# Shaping a helical minibinder against a DjlA domain protein

Target sequence: MFNAITALFKQLIEGEDLAGSKNDNPNLAIACLLCEVAGADHQIDQAEKKAKHHLLERLLELTESEADQLLTQAEEQVKDAASLYEFTSQLRELSRPTRFELIKAMWEVAHADGEIDPIEEAVIRKTAELLYVDHSEFIRAKLSVIGE

Starting binder sequence: SERARRRLRRRYRRILRRLREAYDLAHEILAEYERTGGGSEEERQALREAIVRLGELIDAAYLDYRRRMAEIDAQ

Predicted starting complex, target first:
Amino acid sequence: MFNAITALFKQLIEGEDLAGSKNDNPNLAIACLLCEVAGADHQIDQAEKKAKHHLLERLLELTESEADQLLTQAEEQVKDAASLYEFTSQLRELSRPTRFELIKAMWEVAHADGEIDPIEEAVIRKTAELLYVDHSEFIRAKLSVIGE
Amino acid sequence: SERARRRLRRRYRRILRRLREAYDLAHEILAEYERTGGGSEEERQALREAIVRLGELIDAAYLDYRRRMAEIDAQ
């Protein structure tokens, strides 16, 4: 019963592209998710800023300049976003291993200062749900970041 | 004000921590039951339903937090 309701809700959110609002730029969507995590507690954190930059360069194979440009765009787009679905809907074609690496990168941003904030964790958990990363993978990604 | 933001962060950190703990506990119990064959099918189904509902509450709490922060910023 609840699984059917959750699936229907996702279908209603995912099932229609409004007036050309569909964005086919997965790199920007990934950058937006990293920015959403880093800004979730509304605090400035230099360790998280460095982590976002480094992870974009590594994950997307970008130069420092390209990552900086992408982060500037992502920070503006996150301010206006209504939900995480705007970003995750652009990532449906990612392979399962790539989705796992994205969730891991989000944990790396959240852990950049040595602590994980429950508010930041909620962003990661919802992202994993929307990308169909199951709970065991979600936890495995977390443990790979905070250590053994 | 910054004082208002700090108060809101503290409140929602507490709420989300409690929801996360309940969510993780439900997952742990269900995983143990599935591994051992324990618990009735009714108990396992109730845990699955609780997990879905707790996930919805976590999402709702985060969205409410985000909305309230935006309200403070608009003042």

The target is a co-chaperone DjlA N-terminal domain-containing protein, possibly just one domain of it. The site centres on a helical surface formed by target residues P118, I119, A122 and V123. Around this nonpolar patch lie the target's E36 and A40, a loop carrying D41, H42 and Q43, and polar side chains including D117, E121, R125, K126 and H135.

The binder has 75 residues and meets the site with two helices. Each variant is compared with the parent sequence, meaning the best design so far. All structures and outcomes here come from a structural model, so they are plausible predictions that have not been checked by experiment.

## Helix 1 over the nonpolar patch and nearby loop

R17→W, in helix 1, leaves the modelled interaction about as strong as before. The arginine rests against target P118, and the tryptophan does the same. Its large ring finds no additional partner, and the parent sequence keeps R17.

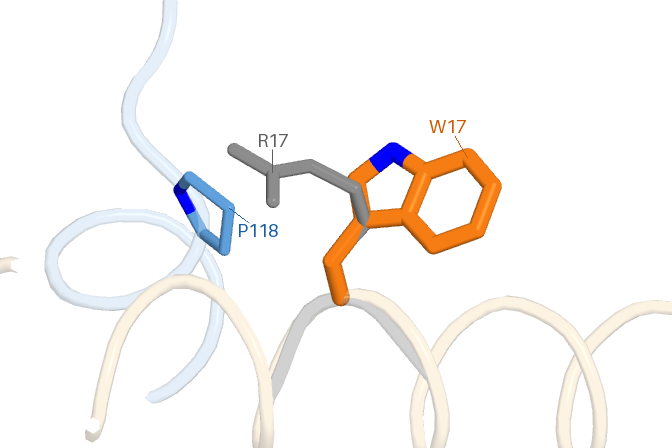
R17→W beside target P118, with the old side chain in gray, the new one in orange and target residues in blue. The close-ups each come from a single predicted structure, whose polar contacts are dashed; a bond that most other predictions lack is treated as absent in the text.

L16→A, one position earlier, is far inferior by the score. In the parent sequence, L16 lies across target P118, I119 and A122, whereas the alanine variant cannot be placed reliably on the target. A methyl group is probably too short to cover this nonpolar surface, and L16 stays.

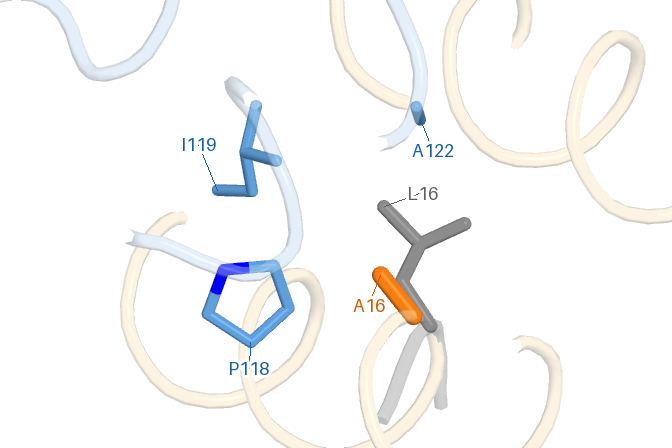
L16→A overlaid on the parent's pose, with target P118, I119 and A122.

R9→F scores about level with the parent sequence. R9 touches target D41 and Q43 and donates a hydrogen bond to the D41 backbone, while phenylalanine leans on target D41, D117 and I119. Nearby, binder R13 loses its salt bridge to target D117 and its contact with I119, and binder L16 loses contact with target A122. Gains and losses may simply cancel, and the mutation is not kept.

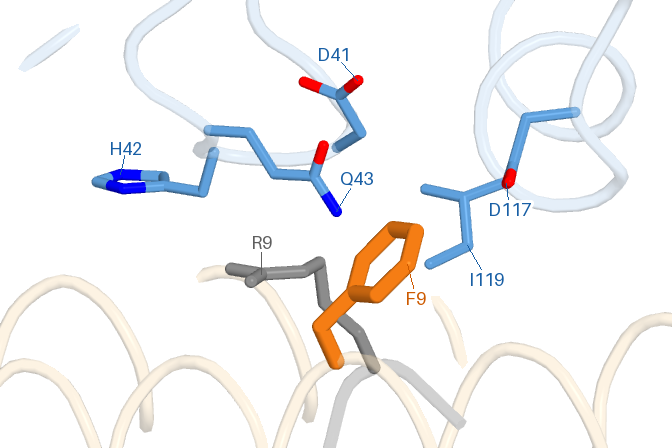
R9→F among target D41, H42, Q43, D117 and I119.

## Tyrosines facing target H42 and R125

With Y65→R, in helix 2, the modelled interaction gets much weaker. Y65 sits against target I119 and forms hydrogen bonds to target H42 and the backbone of A40. With arginine, the model finds no dependable binding arrangement. Arginine can donate hydrogen bonds too, but its flexible, charged chain seems a poor substitute for a rigid ring tipped with a hydroxyl.

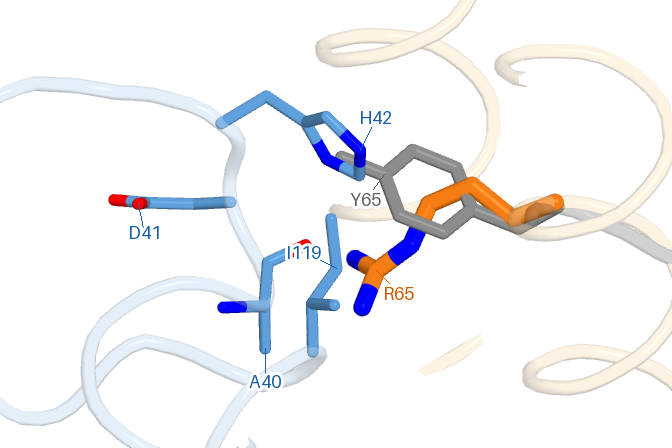
Y65→R overlaid on the parent's pose, with target A40, D41, H42 and I119.

The same exchange in helix 1, Y23→R, is far inferior by the score. Y23 lies against target R125 and H135, and after the mutation the binder's placement becomes uncertain. A likely cause is repulsion, since the new positive charge would sit next to that of target R125. Both tyrosines remain in the parent sequence.

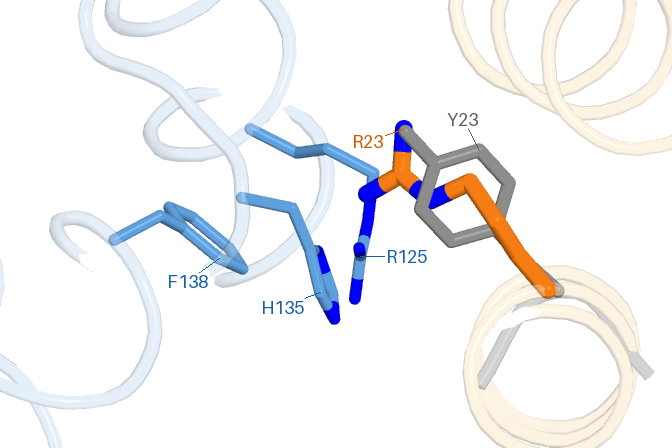
Y23→R superimposed on the parent's pose, near target R125, H135 and F138.

Y65→L makes the modelled interaction weaker. Leucine preserves the contact with target I119, but its side chain cannot form the hydrogen bonds to target A40 and H42. Binder L16 also loses contact with target P118. Nonpolar contact therefore appears to supply only part of what tyrosine provides here.

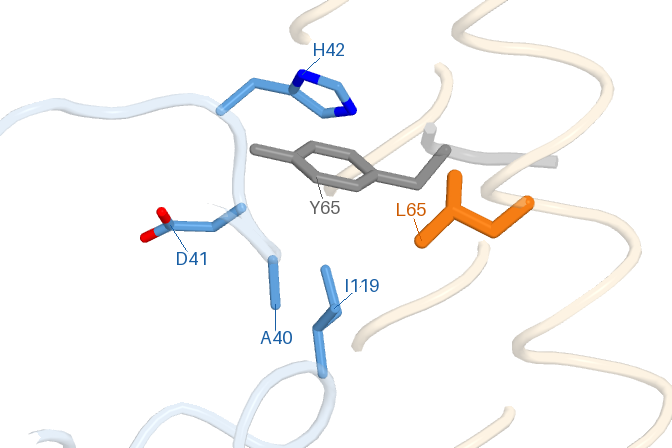
Y65→L beside target A40, D41, H42 and I119.

By the score, Y65→Q is far inferior to the parent sequence. Glutamine offers hydrogen bonding groups, yet the model gives no trustworthy complex in which they replace those of tyrosine. Since leucine costs less than either glutamine or arginine, a reasonable inference is that position 65 first needs a hydrophobic surface against target I119, with well-placed hydrogen bonds adding to it. Y65 offers both and is retained.

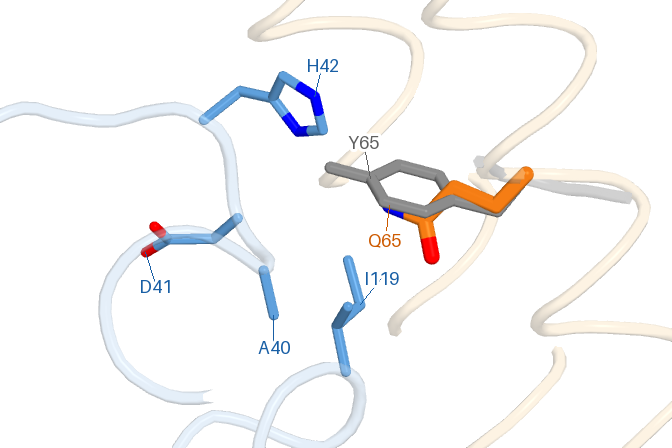
Y65→Q overlaid on the parent's pose, with target A40, D41, H42 and I119.

## The flank around target R125, K126 and H135

E56→I, in helix 2, is inferior by the score. Neither glutamate nor isoleucine has a steady contact with the target, although binder I58 loses its contact with target R125 in the variant. The effect may be indirect, as the contacts at position 56 do not explain it. E56 stays.

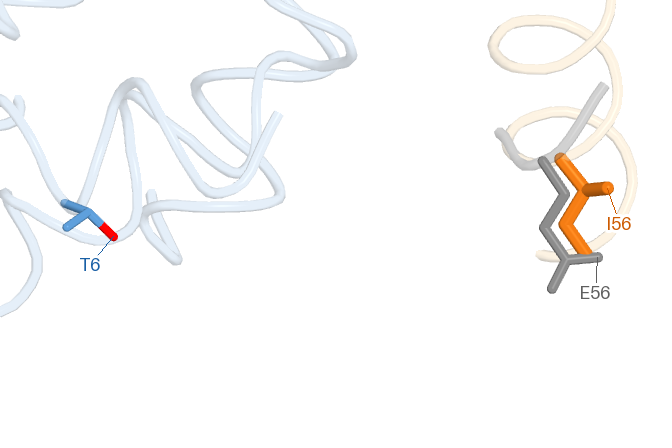
E56→I, shown with target T6.

H27→E, in helix 1, weakens the modelled interaction greatly. H27 rests against target H135, and with glutamate the binder has no reliable position. A carboxylate may be unable to replace the contact made by the histidine ring, and it adds negative charge a turn away from binder D24. The parent sequence keeps H27.

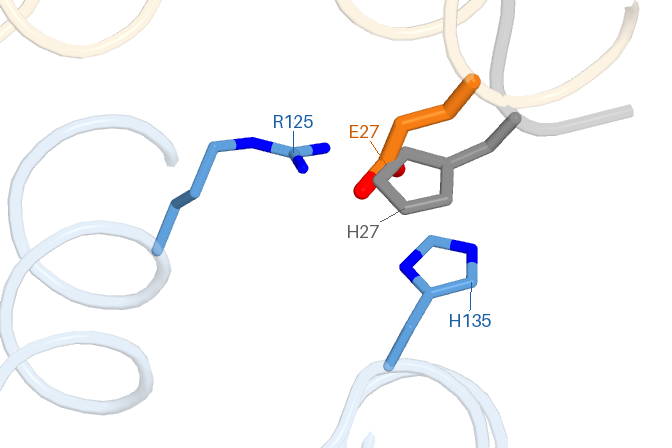
H27→E near target R125 and H135.

D59→Y, in helix 2, is superior by the score. The aspartate touches target K126 and forms a salt bridge with it. Tyrosine gives up that charge pair but still lies along K126, and it reaches target L84, touching that residue and hydrogen bonding to its backbone. Elsewhere, binder Y65 gains contact with target D41 and a hydrogen bond to its backbone. The broader footprint probably outweighs the salt bridge, which at a protein surface must compete with water. Y59 enters the parent sequence.

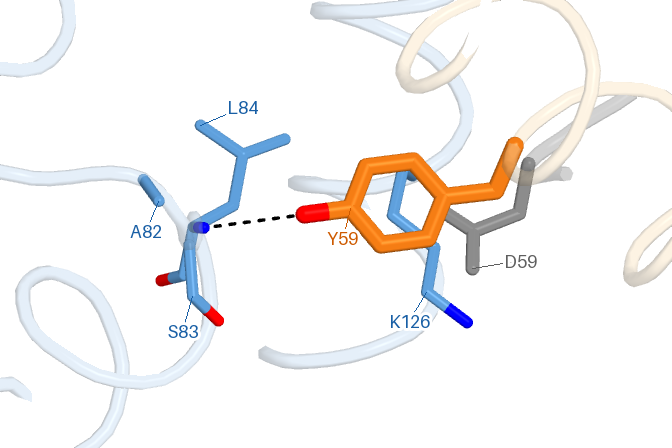
D59→Y with target A82, S83, L84 and K126.

On this new background, R20→D in helix 1 makes the modelled interaction stronger. R20 lies against target E121 and forms a salt bridge with it, but also comes close to the positive charge of target K142. Aspartate reverses the pattern, pairing with target R125 while sitting near the negative E121. Binder R13 loses its salt bridge to target D41, and binder Y65 no longer rests against that residue.

Each side chain at position 20 thus meets both attraction and repulsion, so the contacts alone do not settle why aspartate is preferred. A shorter side chain may be easier to accommodate among these mixed charges. D20 is carried forward with Y59.

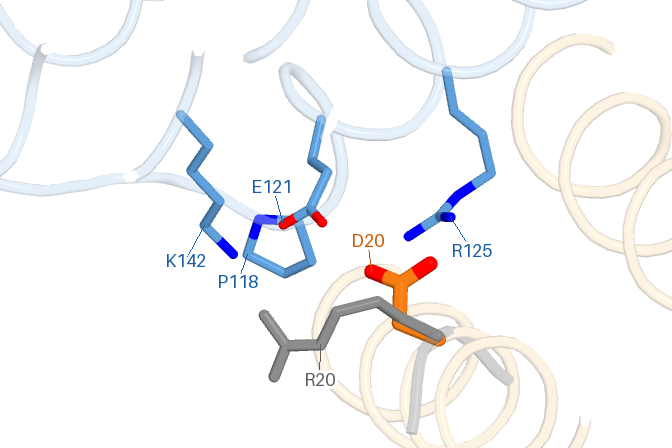
R20→D amid target P118, E121, R125 and K142.

## Helix 2 from target L84 to E36

Y59→V is far inferior by the score. The tyrosine spans target L84 and K126, while the valine variant yields no dependable complex. Valine has neither the reach and hydroxyl of tyrosine nor the charge of the earlier aspartate, and its β-branched shape is less suited to a helix. Hydrophobicity alone seems insufficient here, and Y59 stays.

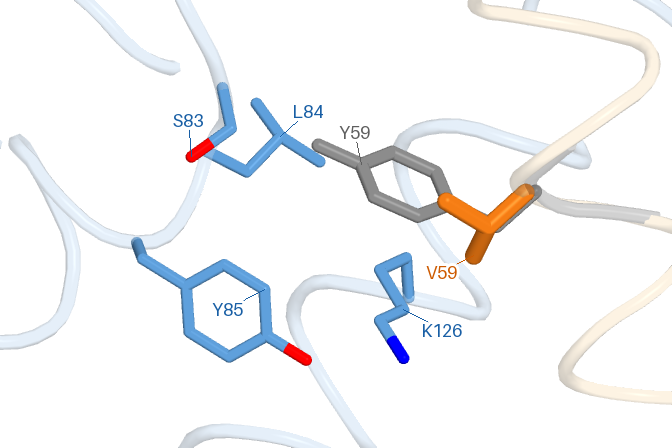
Y59→V superimposed on the parent's pose, with target S83, L84, Y85 and K126.

The modelled interaction gets much weaker with Y62→E, one turn along the helix. Y62 nestles against target E36, I119 and V123 and forms a hydrogen bond to E36. With glutamate, the model cannot settle on a placement. The mutation presumably uncovers nonpolar surface while bringing a negative charge toward target E36, and it is not kept.

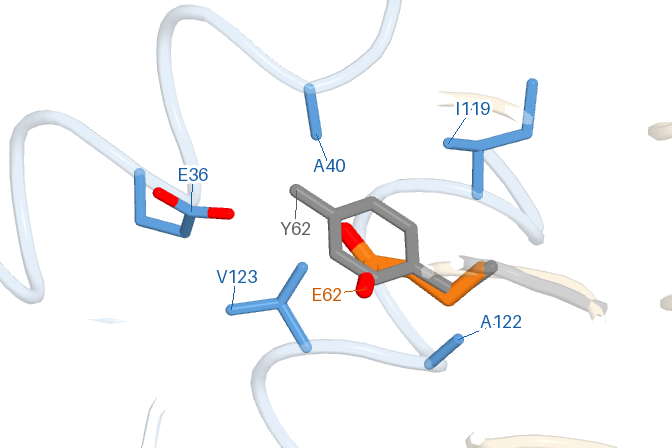
Y62→E overlaid on the parent's pose, with target E36, A40, I119, A122 and V123.

## The polar rim and outlying positions

D20→S is superior to the parent sequence by the score. Serine only grazes target E121 and R125, so both the aspartate's salt bridge to R125 and its repulsion from E121 disappear. Binder R13 also loses a contact with target P118. The progression from arginine through aspartate to serine suggests that a small, neutral residue suits this spot, where either charge has an unfavorable neighbor. S20 joins Y59 in the parent sequence.

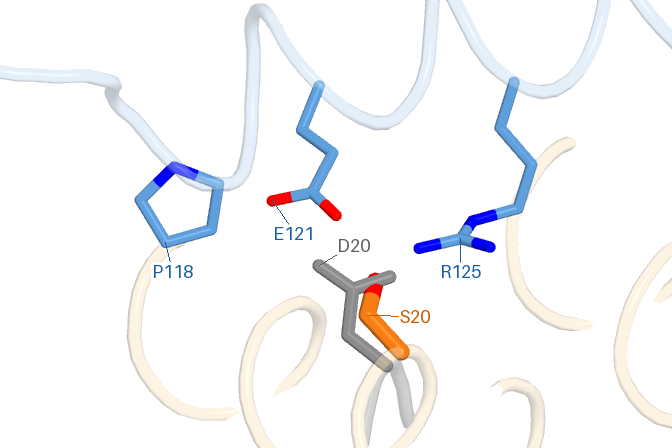
D20→S beside target P118, E121 and R125.

Y23→H leaves the modelled interaction essentially unchanged. In the current parent sequence, Y23 lies against target R125 and H135 and also hydrogen bonds to target E129. Histidine gives up the H135 and E129 contacts, but stays against R125 and forms a hydrogen bond with it. The exchange appears to be even, and Y23 is retained.

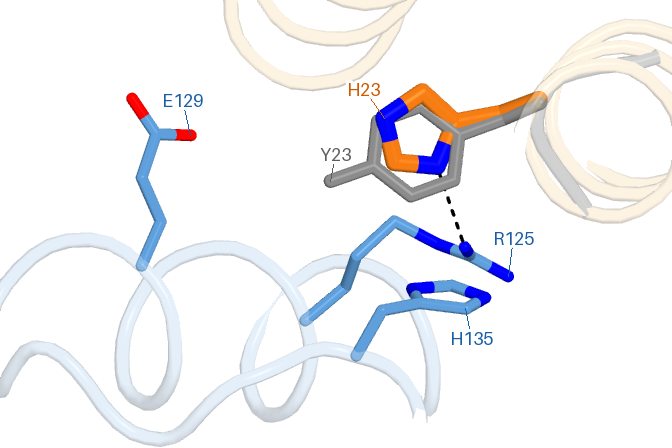
Y23→H with target R125, E129 and H135.

R68→E, in helix 2, is neither superior nor inferior by the score. Neither side chain has a lasting contact with the target, which probably explains why even a charge reversal is tolerated. The parent sequence keeps R68.

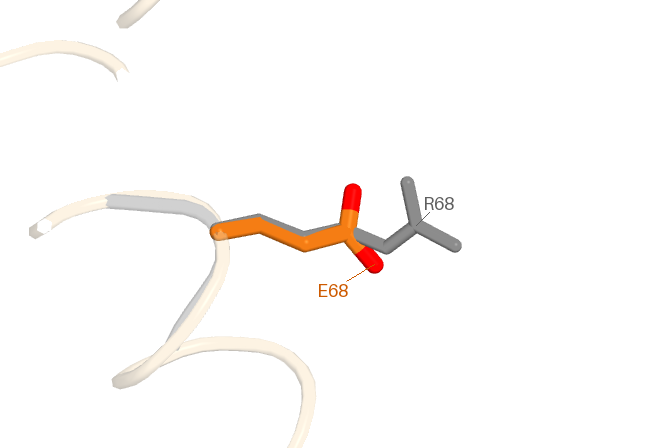
R68→E with the parent binder overlaid on the variant's pose and no target residue near enough to draw.

With Y12→F, in helix 1, the strength of the modelled interaction holds about steady. Both rings only brush target I119, so the hydroxyl that is removed seems to contribute little to the interface. Y12 stays.

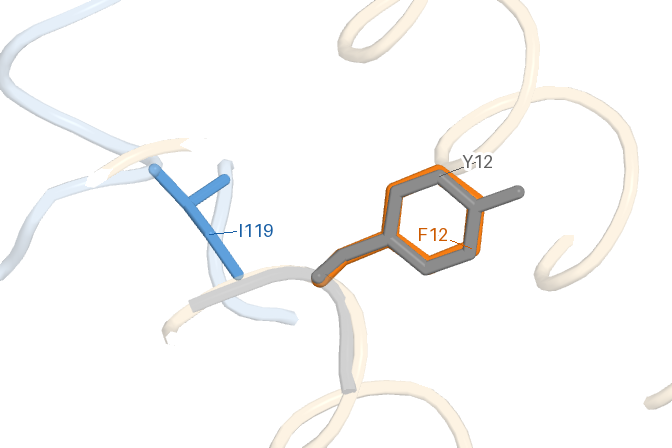
Y12→F near target I119.

Y23→Q scores on a par with the parent sequence. Glutamine replaces the tyrosine's contacts with target R125, E129 and H135 by a hydrogen bond to R125, and binder Y65 no longer rests against target H42. Position 23 thus accepts tyrosine, histidine and glutamine but not arginine, which suggests that avoiding a positive charge beside target R125 matters more than having a ring. The mutation is not carried forward.

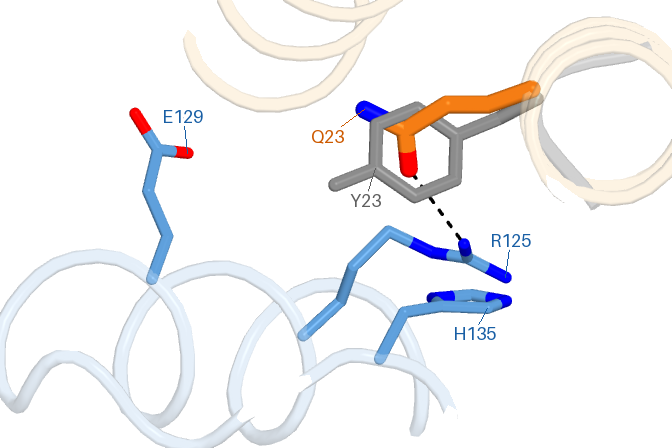
Y23→Q beside target R125, E129 and H135.

## The whole interface

The best design overall is R20→S/D59→Y relative to the start. It is far superior to the starting design by the score, and its interface is predicted with confidence.

Final binder sequence: SERARRRLRRRYRRILRRLSEAYDLAHEILAEYERTGGGSEEERQALREAIVRLGELIYAAYLDYRRRMAEIDAQ

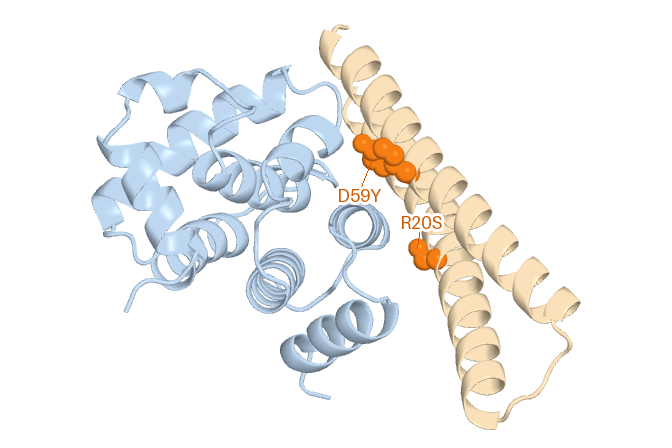
The final complex, with the target in pale blue, the binder in pale orange and the changed side chains, S20 and Y59, as orange spheres.

The predictions favor a binder that covers the target's nonpolar patch with substantial hydrophobic side chains. Binder L16 spans target P118, I119 and A122, while binder Y62 and Y65 meet I119 from the other helix. Tyrosine appears especially suitable on helix 2 because it combines a ring with a hydrogen bond at its tip: binder Y59 reaches the backbone of target L84, binder Y62 reaches target E36, and binder Y65 reaches target H42 and the backbones of A40 and D41.

Along the charged rim, the model prefers a small, neutral serine at binder position 20, an uncharged hydrogen bonding residue at 23, and histidine over glutamate at 27, opposite target H135. Binder R13 forms salt bridges to target D41 and D117, though no variant tests it directly. Binder positions 9, 12, 17 and 68 each tolerate the substitution tried, without gain.

The changes predicted to cost most are shrinking binder L16 to alanine, placing valine at 59, introducing glutamate at 27 or 62, setting arginine at 23, and replacing Y65 with a flexible polar chain. Leucine at 65 and isoleucine at 56 cost less but are also best avoided. Overall, the predictions favor a well-covered nonpolar centre, tyrosines that reach polar groups at its edge, and restraint with charge where the target presents both signs close together.